# A minibinder against the sheet of RusA

The binder covers a stretch of β-sheet on RusA, a crossover junction endodeoxyribonuclease from Alphaproteobacteria. A short binder strand runs beside the target's N-terminal strand, while the binder's second helix lies across the sheet and reaches the target's C-terminal tail.

Target sequence: MVARMITVDLPFPPSVNNLFRNAQKGRVKTERYAEWANVAGWMLKSQKPGRVEGKFALALVVQRKDNRKRDIGNLLKAVEDLLVEHGVIQDDSLAERIHIAWGEAPEGCRVTVGAVS

Starting binder, 92 residues: GPFNLELRFGSPGLDPKNIKKSQVKEVKKEVKEIIKMLPGFAKSNLIVLEMILEDTIKVIEEVKDPKSKKNRDQFLKALKKLLKKVKKRLAQ

A model of the two together, with the target as the first chain:
């Protein structure tokens, strides 16, 4: 079996602080997160990414969309959870190295994952 | 757009204690092919490739067993050649 390096383009992700809100029946997904996850899920599936098994390295490049101050580190969680949900990675805890930076990403963000030991 | 690159030197298919001569030939060929592709790699590709190479080199270098050492050294030389070019691209 050979190792893979997979790159996908996704829309600009919501901040981790904006994924859930309190409701009468407990915590629920925000409308923003639910909509993003739906669109990003279809985009991810259409790119036919395959999967990376085991421990992985990840690079996330996010394109600025406005002049707001933003904590780039808060943009990772939604992307990782989407990759887990669709089976591209097995679990967030298997990340060995992570790189996050502002940069060019044609659909909003670009994520690459690859297997490591 | 989508990008999927198979790395034959990657951990799941590699036994660093028992690197065969045929695997040395394969990695030299693979390194040559990847070097030709590097101008088209996005920054995220280069970053993850660097991480994979560093991890693989570390795993191989930790092997103390003299069995297959000649093949292991040649395999490492090929990976280090690629890593140097990746680091050069990232420094630009």
């Amino acid at each position: 079996m050979v190792a893979r390096m997979i790159t996908v383009d996704l829309p600009f992700p919501p901040s981790v602080n904006n994924l859930f809100r309190n409701a009468q029946k407990g915590r629920v997904k925000t409308e923003r997160y639910a909509e993003w996850a739906n669109v990003a899920g279809w985009m991810l599936k259409s790119q036919k990414p395959g999967r990376v098994e085991g421990k992985f390295a990840l690079a996330l490049v996010v394109q600025r969309k406005d002049n707001r101050k933003r904590d780039i580190g808060n943009l990772l969680k939604a992307v990782e959870d989407l990759l887990v949900e669709h089976g591209v990675i097995q679990d967030d805890s298997l990340a060995e190295r992570i790189h996050i930076a502002w940069g060019e990403a044609p659909e909003g963000c670009r994520v690459t994952v690859g297997a490591v030991s | 757009g989508p990008f999927n690159l198979e790395l034959r030197f990657g951990s799941p298919g590699l036994d660093p204690k028992n690197i065969k001569k045929s695997q040395v030939k394969e990695v030299k060929k693979e390194v040559k092919e990847i070097i030709k592709m590097l101008p088209g790699f996005a920054k995220s590709n280069l970053i993850v490739l660097e991480m994979i190479l560093e991890d693989t080199i570390k795993v191989i270098e930790e092997v103390k067993d003299p069995k297959s050492k000649k093949n292991r050294d040649q395999f490492l030389k090929a990976l280090k050649k690629l890593l140097k070019k990746v680091k050069k691209r990232l420094a630009q």

All structures and outcomes here come from computer prediction, and none from laboratory measurement. Each step makes one or more replacements in the working design, the best binder so far, and only those that improve on it are carried forward.

## The paired strands and the helix beside them

We begin with F3T. Binder F3 makes a backbone hydrogen bond with target T7 and rests its ring against that residue. The replacement is predicted to spare affinity, and the working design stays as it is. Threonine keeps the backbone bond but loses the packing, while binder N45 loses its bond to target T112 and binder L49 its contact with target M5. Strand pairing uses main-chain atoms, which probably makes the ring dispensable.

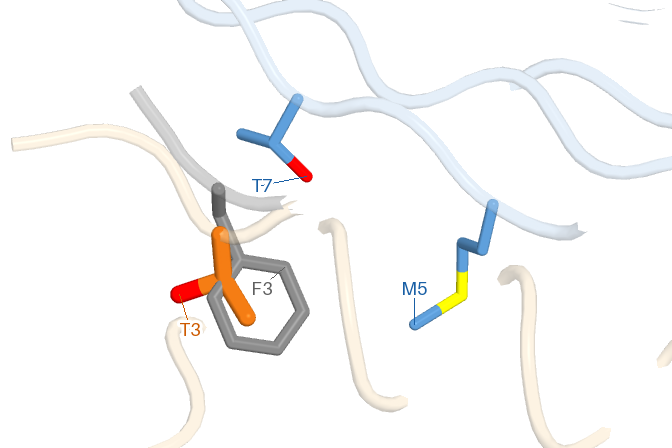
F3T beside target M5 and T7, with the old side chain gray, the new one orange and target residues blue, as in all close-ups. Throughout, dashed lines are the polar contacts of just the one model drawn; the text counts only contacts that most of the models share.

I47M+M51L alters the helix, where I47 lies against target A59 and H99, and M51 against target A57 and R97. Introduced into the binder, the pair gives a lower predicted affinity. No reliable bound arrangement emerges. Both new residues are hydrophobic, so shape may matter here, though either could be responsible.

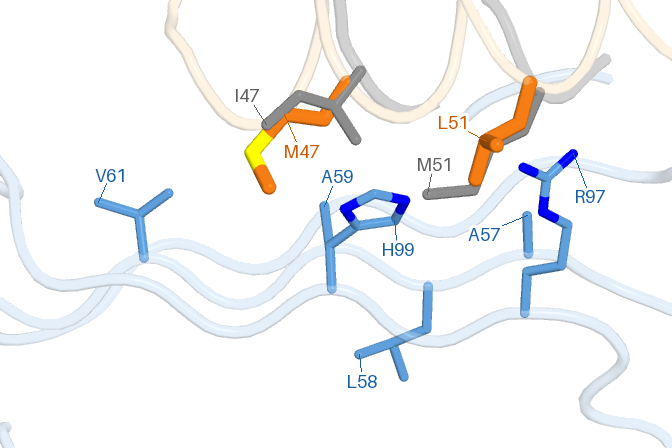
I47M+M51L near target A57, A59, R97 and H99.

In L7S+D55N, loop residue L7 starts with a backbone bond to target A3, while D55 touches target V116 and hydrogen-bonds to S117. This form is predicted to perform far worse than the working design. Its placement on the target is uncertain. Losing a hydrophobic side chain and losing a charge are both possible causes, and this step cannot separate them.

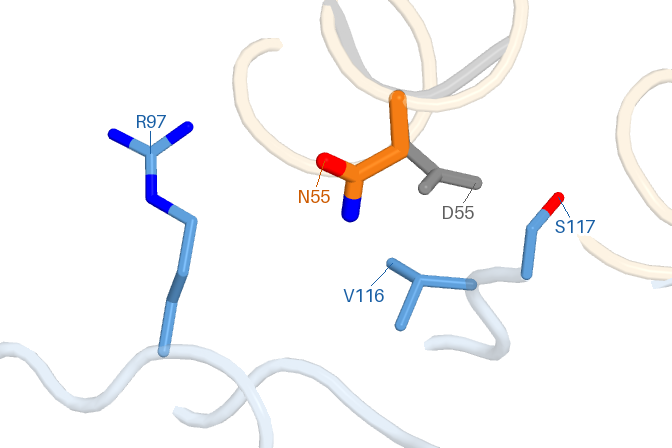
D55N, laid onto the earlier design's pose, near target R97, V116 and S117.

L5V+S44L+I47A spans strand and helix. L5 pairs with target M5 through the backbone and also packs against it, S44 hydrogen-bonds to target T112, and I47 covers target A59 and H99. Together the replacements compromise predicted affinity. The modelled complex is too uncertain to read, but shortening two hydrophobic side chains and removing a hydroxyl could each loosen the fit.

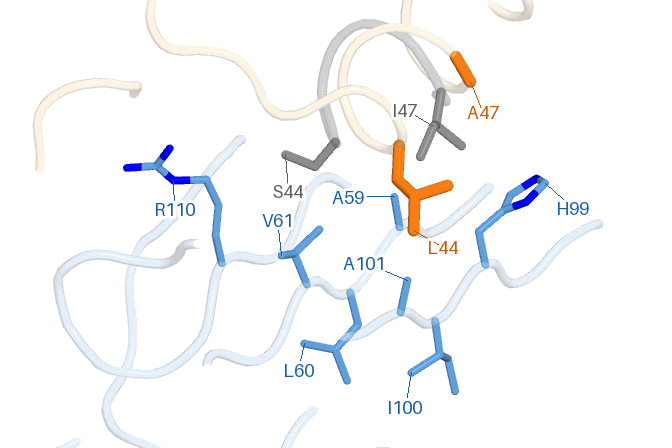
S44L and I47A near target A59, V61, H99 and R110.

## The binder's N-terminal strand and loop, with helix positions

G10N adds a side chain to a loop glycine that only grazes target A3. Predicted affinity improves, and this becomes the working design. N10 hydrogen-bonds to target R4 through both backbone and side chain, and also to the backbone of target A115, although binder L49 loses touch with target M5. An amide can both donate and accept hydrogen bonds, which probably lets it link the two ends of the target chain.

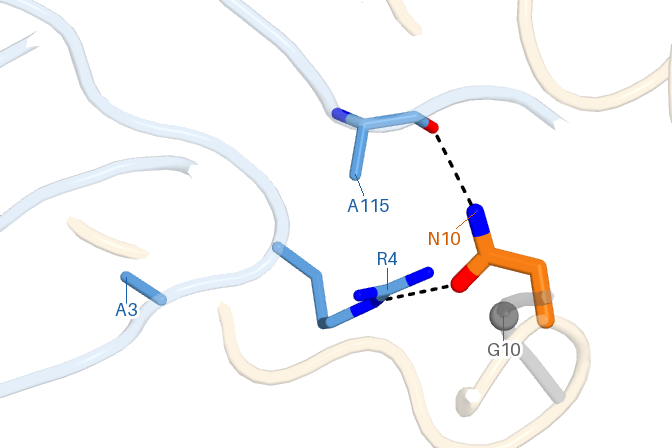
G10N with target A3, R4 and A115.

Next is N4I+D55N. At this stage N4 only brushes target residues 5–7, K48 and P49, while D55 holds target V116 and S117. The variant is predicted to perform on a par with the working design and is set aside. I4 meets target I6, N55 loses the bonds to S117, and neighboring strand and loop contacts rearrange. D55N is thus tolerable in this setting. That casts suspicion on L7S in the earlier pair, though N10 or I4 may be compensating here.

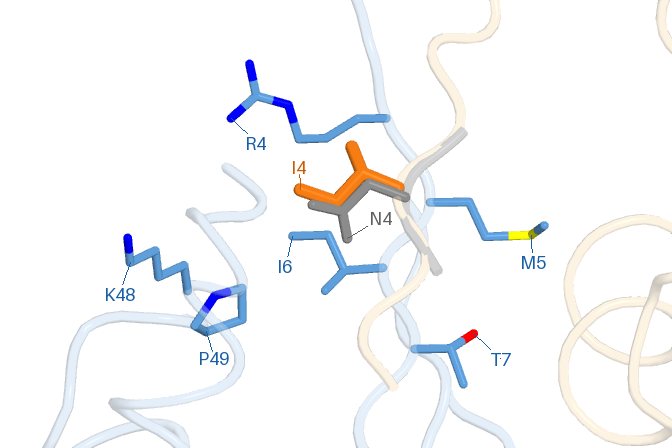
N4I near target M5, I6, T7, K48 and P49.

P2D+S44Q replaces a proline that leans on target Q47 and the serine bonded to target T112. The pair is predicted to compromise affinity severely. No dependable binding mode is found. Glutamine may be too long for the serine's place, or aspartate a poor substitute for the proline ring.

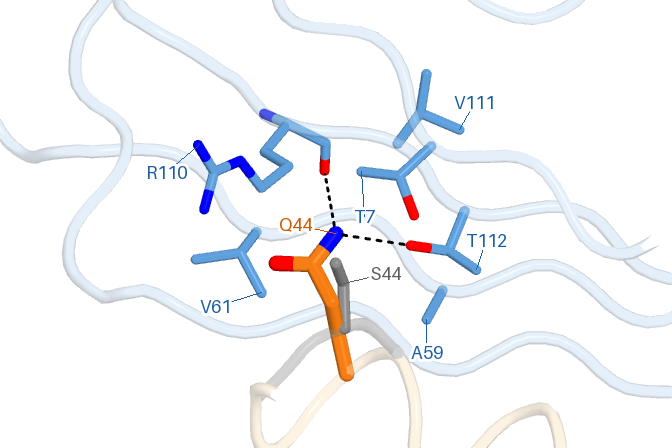
S44Q near target T7, V61, R110 and T112.

N4T returns to the asparagine that lightly touches the target's first strand, K48 and P49. Introduced alone, it leaves predicted affinity about the same and is not kept. T4 rests against target R4. Binder E6, L7 and N10 gain contacts with target V2 or A3, while L7 and N10 give up some with R4. These exchanges seem to balance.

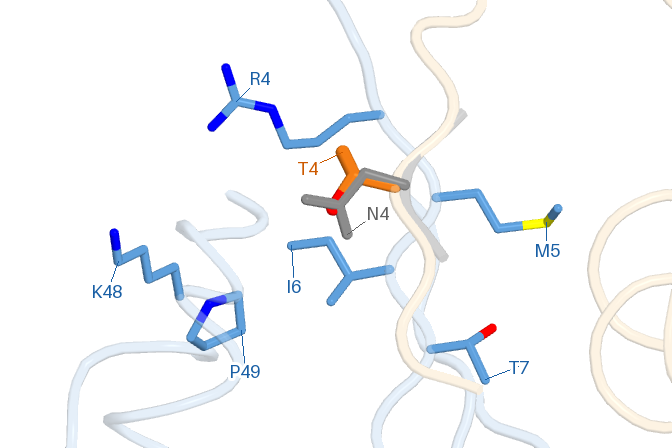
N4T near target R4, M5, I6 and P49.

## The target's C-terminal tail and the loop nearby

V59K changes a helix residue that scarcely reaches target S117. The lysine form is predicted to match the working design, which is retained. K59 lies against S117 and hydrogen-bonds to it. An exposed bond at a chain end competes with water, which may be why it adds nothing evident.

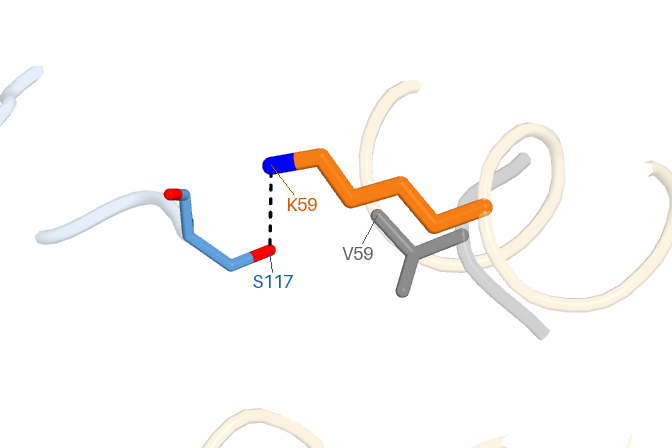
V59K beside target S117.

P12F+V59A combines a replacement at that valine with one at a loop proline resting on target R4. The pair lowers predicted affinity. F12 meets target E53 instead, and A59 has no lasting contact. Binder N10 loses its backbone bond to R4, and binder D55 trades its S117 bonds for a salt bridge with target R97. The bulky ring may displace the loop, but its effect is not isolated.

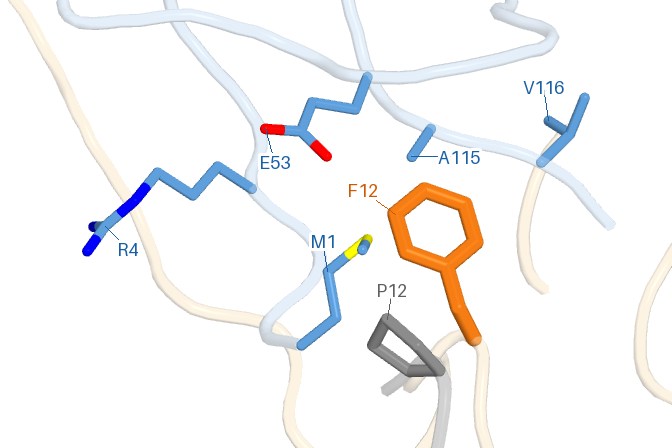
P12F near target R4, E53, A115 and V116.

E6D+I52V shortens two side chains by one carbon each. E6 is only in glancing contact with target R4, and I52 sits against target G114. Together they give an improved predicted affinity, and both enter the working design. D6 and V52 keep much the same contacts, while binder L7 now reaches target M5. Smaller residues may let the binder settle closer, though neither can be credited alone.

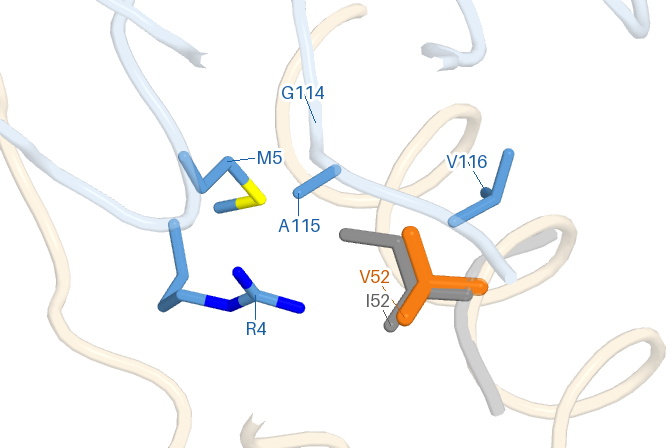
I52V near target M5, G114, A115 and V116.

N4T+K87E tries threonine in this new setting, where N4 touches target A3 and bonds to the backbone of target P49. K87, in the third helix, has no regular target contact. This form is predicted to perform as well as the working design and is not adopted. T4 lies against target M1, A3 and I6, E87 stays off the interface, and binder P12 loses target R4. Position 4 again appears accommodating.

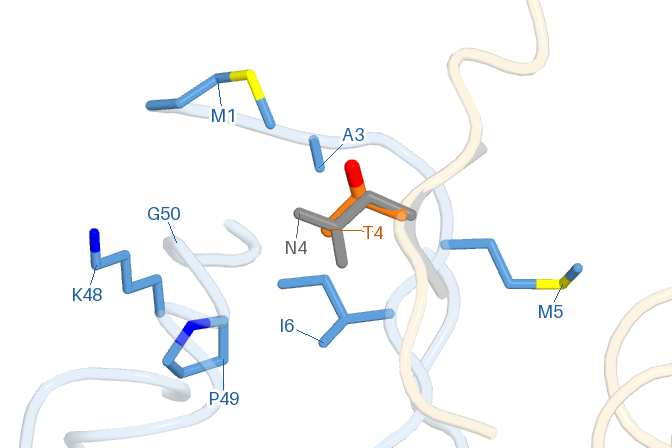
N4T near target M1, A3, I6 and P49.

## The helix across the sheet, and its flanking contacts

S44N+M51Q replaces the serine bonded to target T112 and the methionine lying over target A57 and R97. The pair sharply compromises predicted affinity. Yet N44 keeps the T112 bond and adds contact with target V61 and R110, and Q51 touches the same residues as methionine. Elsewhere, binder A42 loses target R110 and binder I47 loses target A59. The larger residue at 44 may lift the helix, or the amide at 51 may be costly to bury.

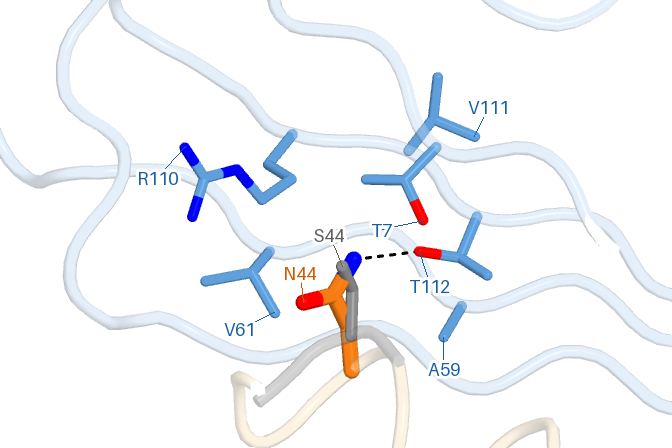
S44N near target A59, V61, R110 and T112.

P12N+D55G removes the proline against target R4 and the aspartate that holds target V116 and S117. Introduced together, they give a much lower predicted affinity. N12 hardly reaches R4, and G55 makes no persistent contact. Both replacements also add backbone flexibility, and glycine tends to destabilize helices, so the cost may go beyond the lost contacts.

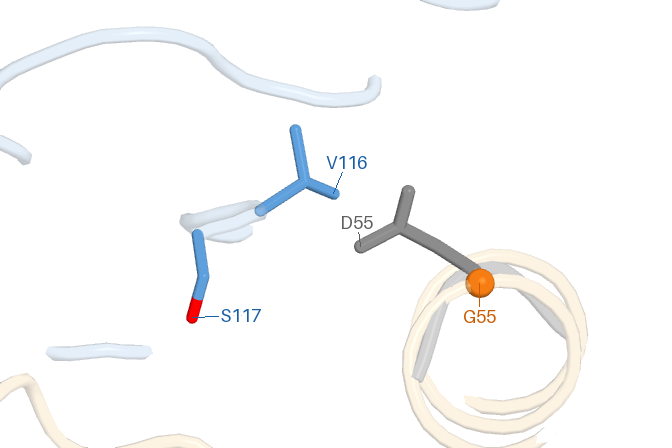
D55G beside target V116 and S117.

V48D changes a valine in the middle of the interface, nestled among target M5, L58, A59 and T112. This form is predicted to bind far worse than the working design. It cannot be placed on the target with confidence. The likely reason is that a carboxylate must shed its water to enter this largely nonpolar patch, with no positive partner there to compensate.

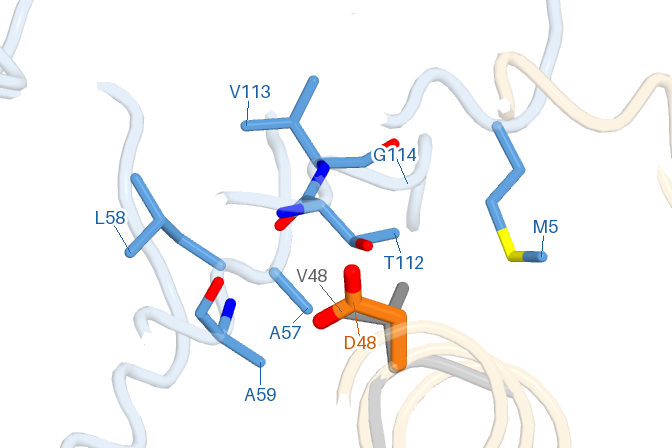
V48D, laid onto the earlier design's pose, near target M5, L58, A59 and T112.

D6W puts the largest side chain at a loop position that only skims target R4. The replacement is predicted to weaken binding greatly. No trustworthy complex results, and the old contact is too light to explain the loss. Since glutamate and aspartate both fit, the indole may crowd the loop, or the negative charge may matter near R4.

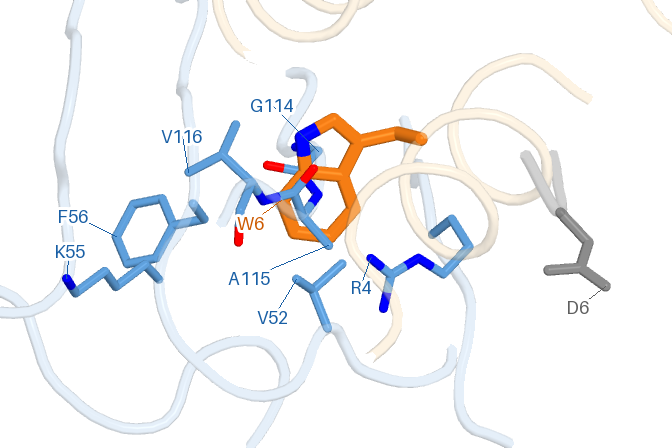
D6W, laid onto the earlier design's pose, near target R4, F56, G114 and V116.

S22K+Q23E+N45Q changes two first-helix residues with no steady hold on the target, along with N45, which hydrogen-bonds to target T7 and T112. The combination gives a greatly improved predicted affinity and becomes the working design. Q45 keeps the T7 bond, gives up T112, and lies along target M5 and T7, while binder F3 loses its packing against T7. Glutamine's extra methylene plausibly adds packing while preserving the amide. K22 and E23 remain off the interface, but could help by stabilizing their helix.

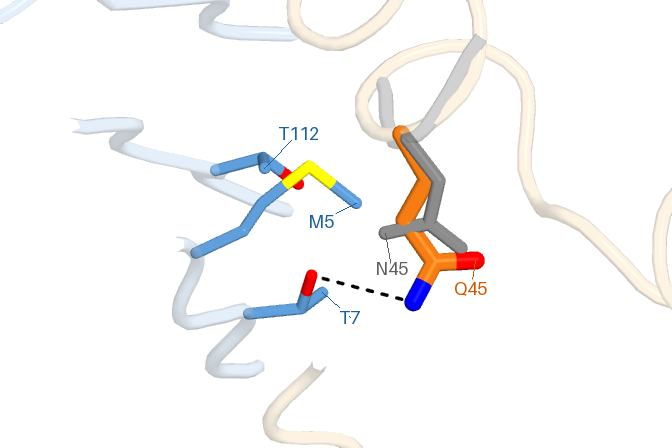
N45Q with target M5, T7 and T112.

E54I replaces the glutamate that forms a salt bridge with target R97. Against the target, this form is predicted to perform worse, so E54 stays. I54 finds no stable contact. The charge pair is probably useful, and isoleucine offers nothing in its place.

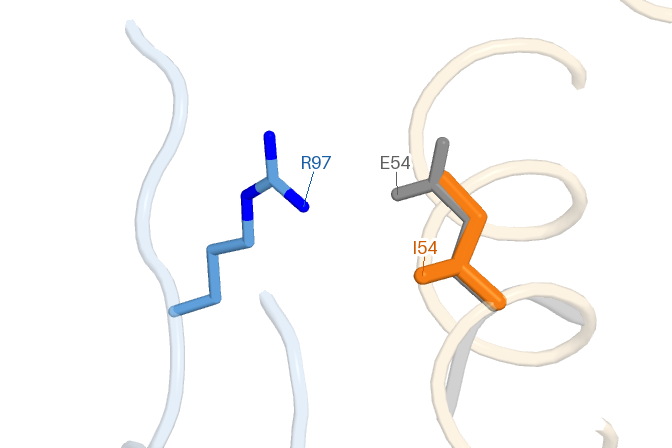
E54I beside target R97.

## The whole interface

The best design carries E6D+G10N+S22K+Q23E+N45Q+I52V. It is predicted to bind far better than the starting binder, with a confidently modelled interface.

Its sequence is: GPFNLDLRFNSPGLDPKNIKKKEVKEVKKEVKEIIKMLPGFAKSQLIVLEMVLEDTIKVIEEVKDPKSKKNRDQFLKALKKLLKKVKKRLAQ

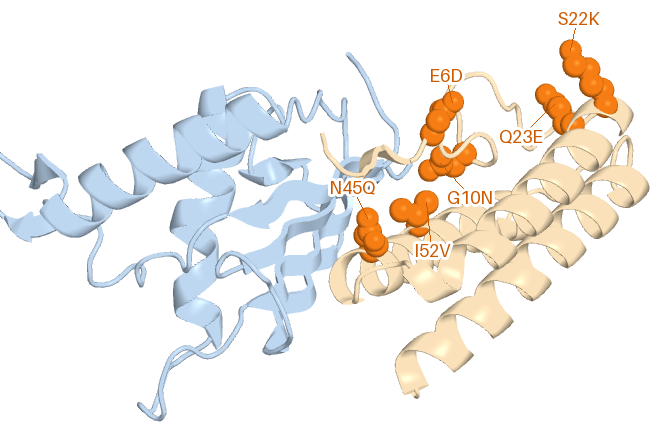
The final complex, with the target pale blue, the binder pale orange and side chains that differ from the start as orange spheres.

The predictions favor a binder that pairs its backbone with target M5 and T7 through positions 3 and 5, with some freedom in the side chains at 3 and 4. In the following loop, they favor asparagine at 10 to link target R4 and A115, and aspartate at 6, where tryptophan should be avoided. L7 and P12 seem worth keeping, although they were only changed alongside other residues.

On the helix, the predictions favor a hydrophobic center of I47, V48, M51 and V52 over target M5, A57, A59 and G114. The clearest warning is against a negative charge at 48. Around that center they favor a small serine at 44 for target T112, glutamine at 45 along target M5 and T7, and glutamate at 54 opposite target R97. Aspartate at 55 holds the target's tail, and asparagine can be tolerated there. The preferences at 44, 45, 47, 51, 52 and 55 rest on combined replacements and are less certain. Larger residues at 44, glutamine at 51 and glycine at 55 appear only in variants predicted to be weaker, and an extra hydrogen bond from position 59 brings no predicted gain.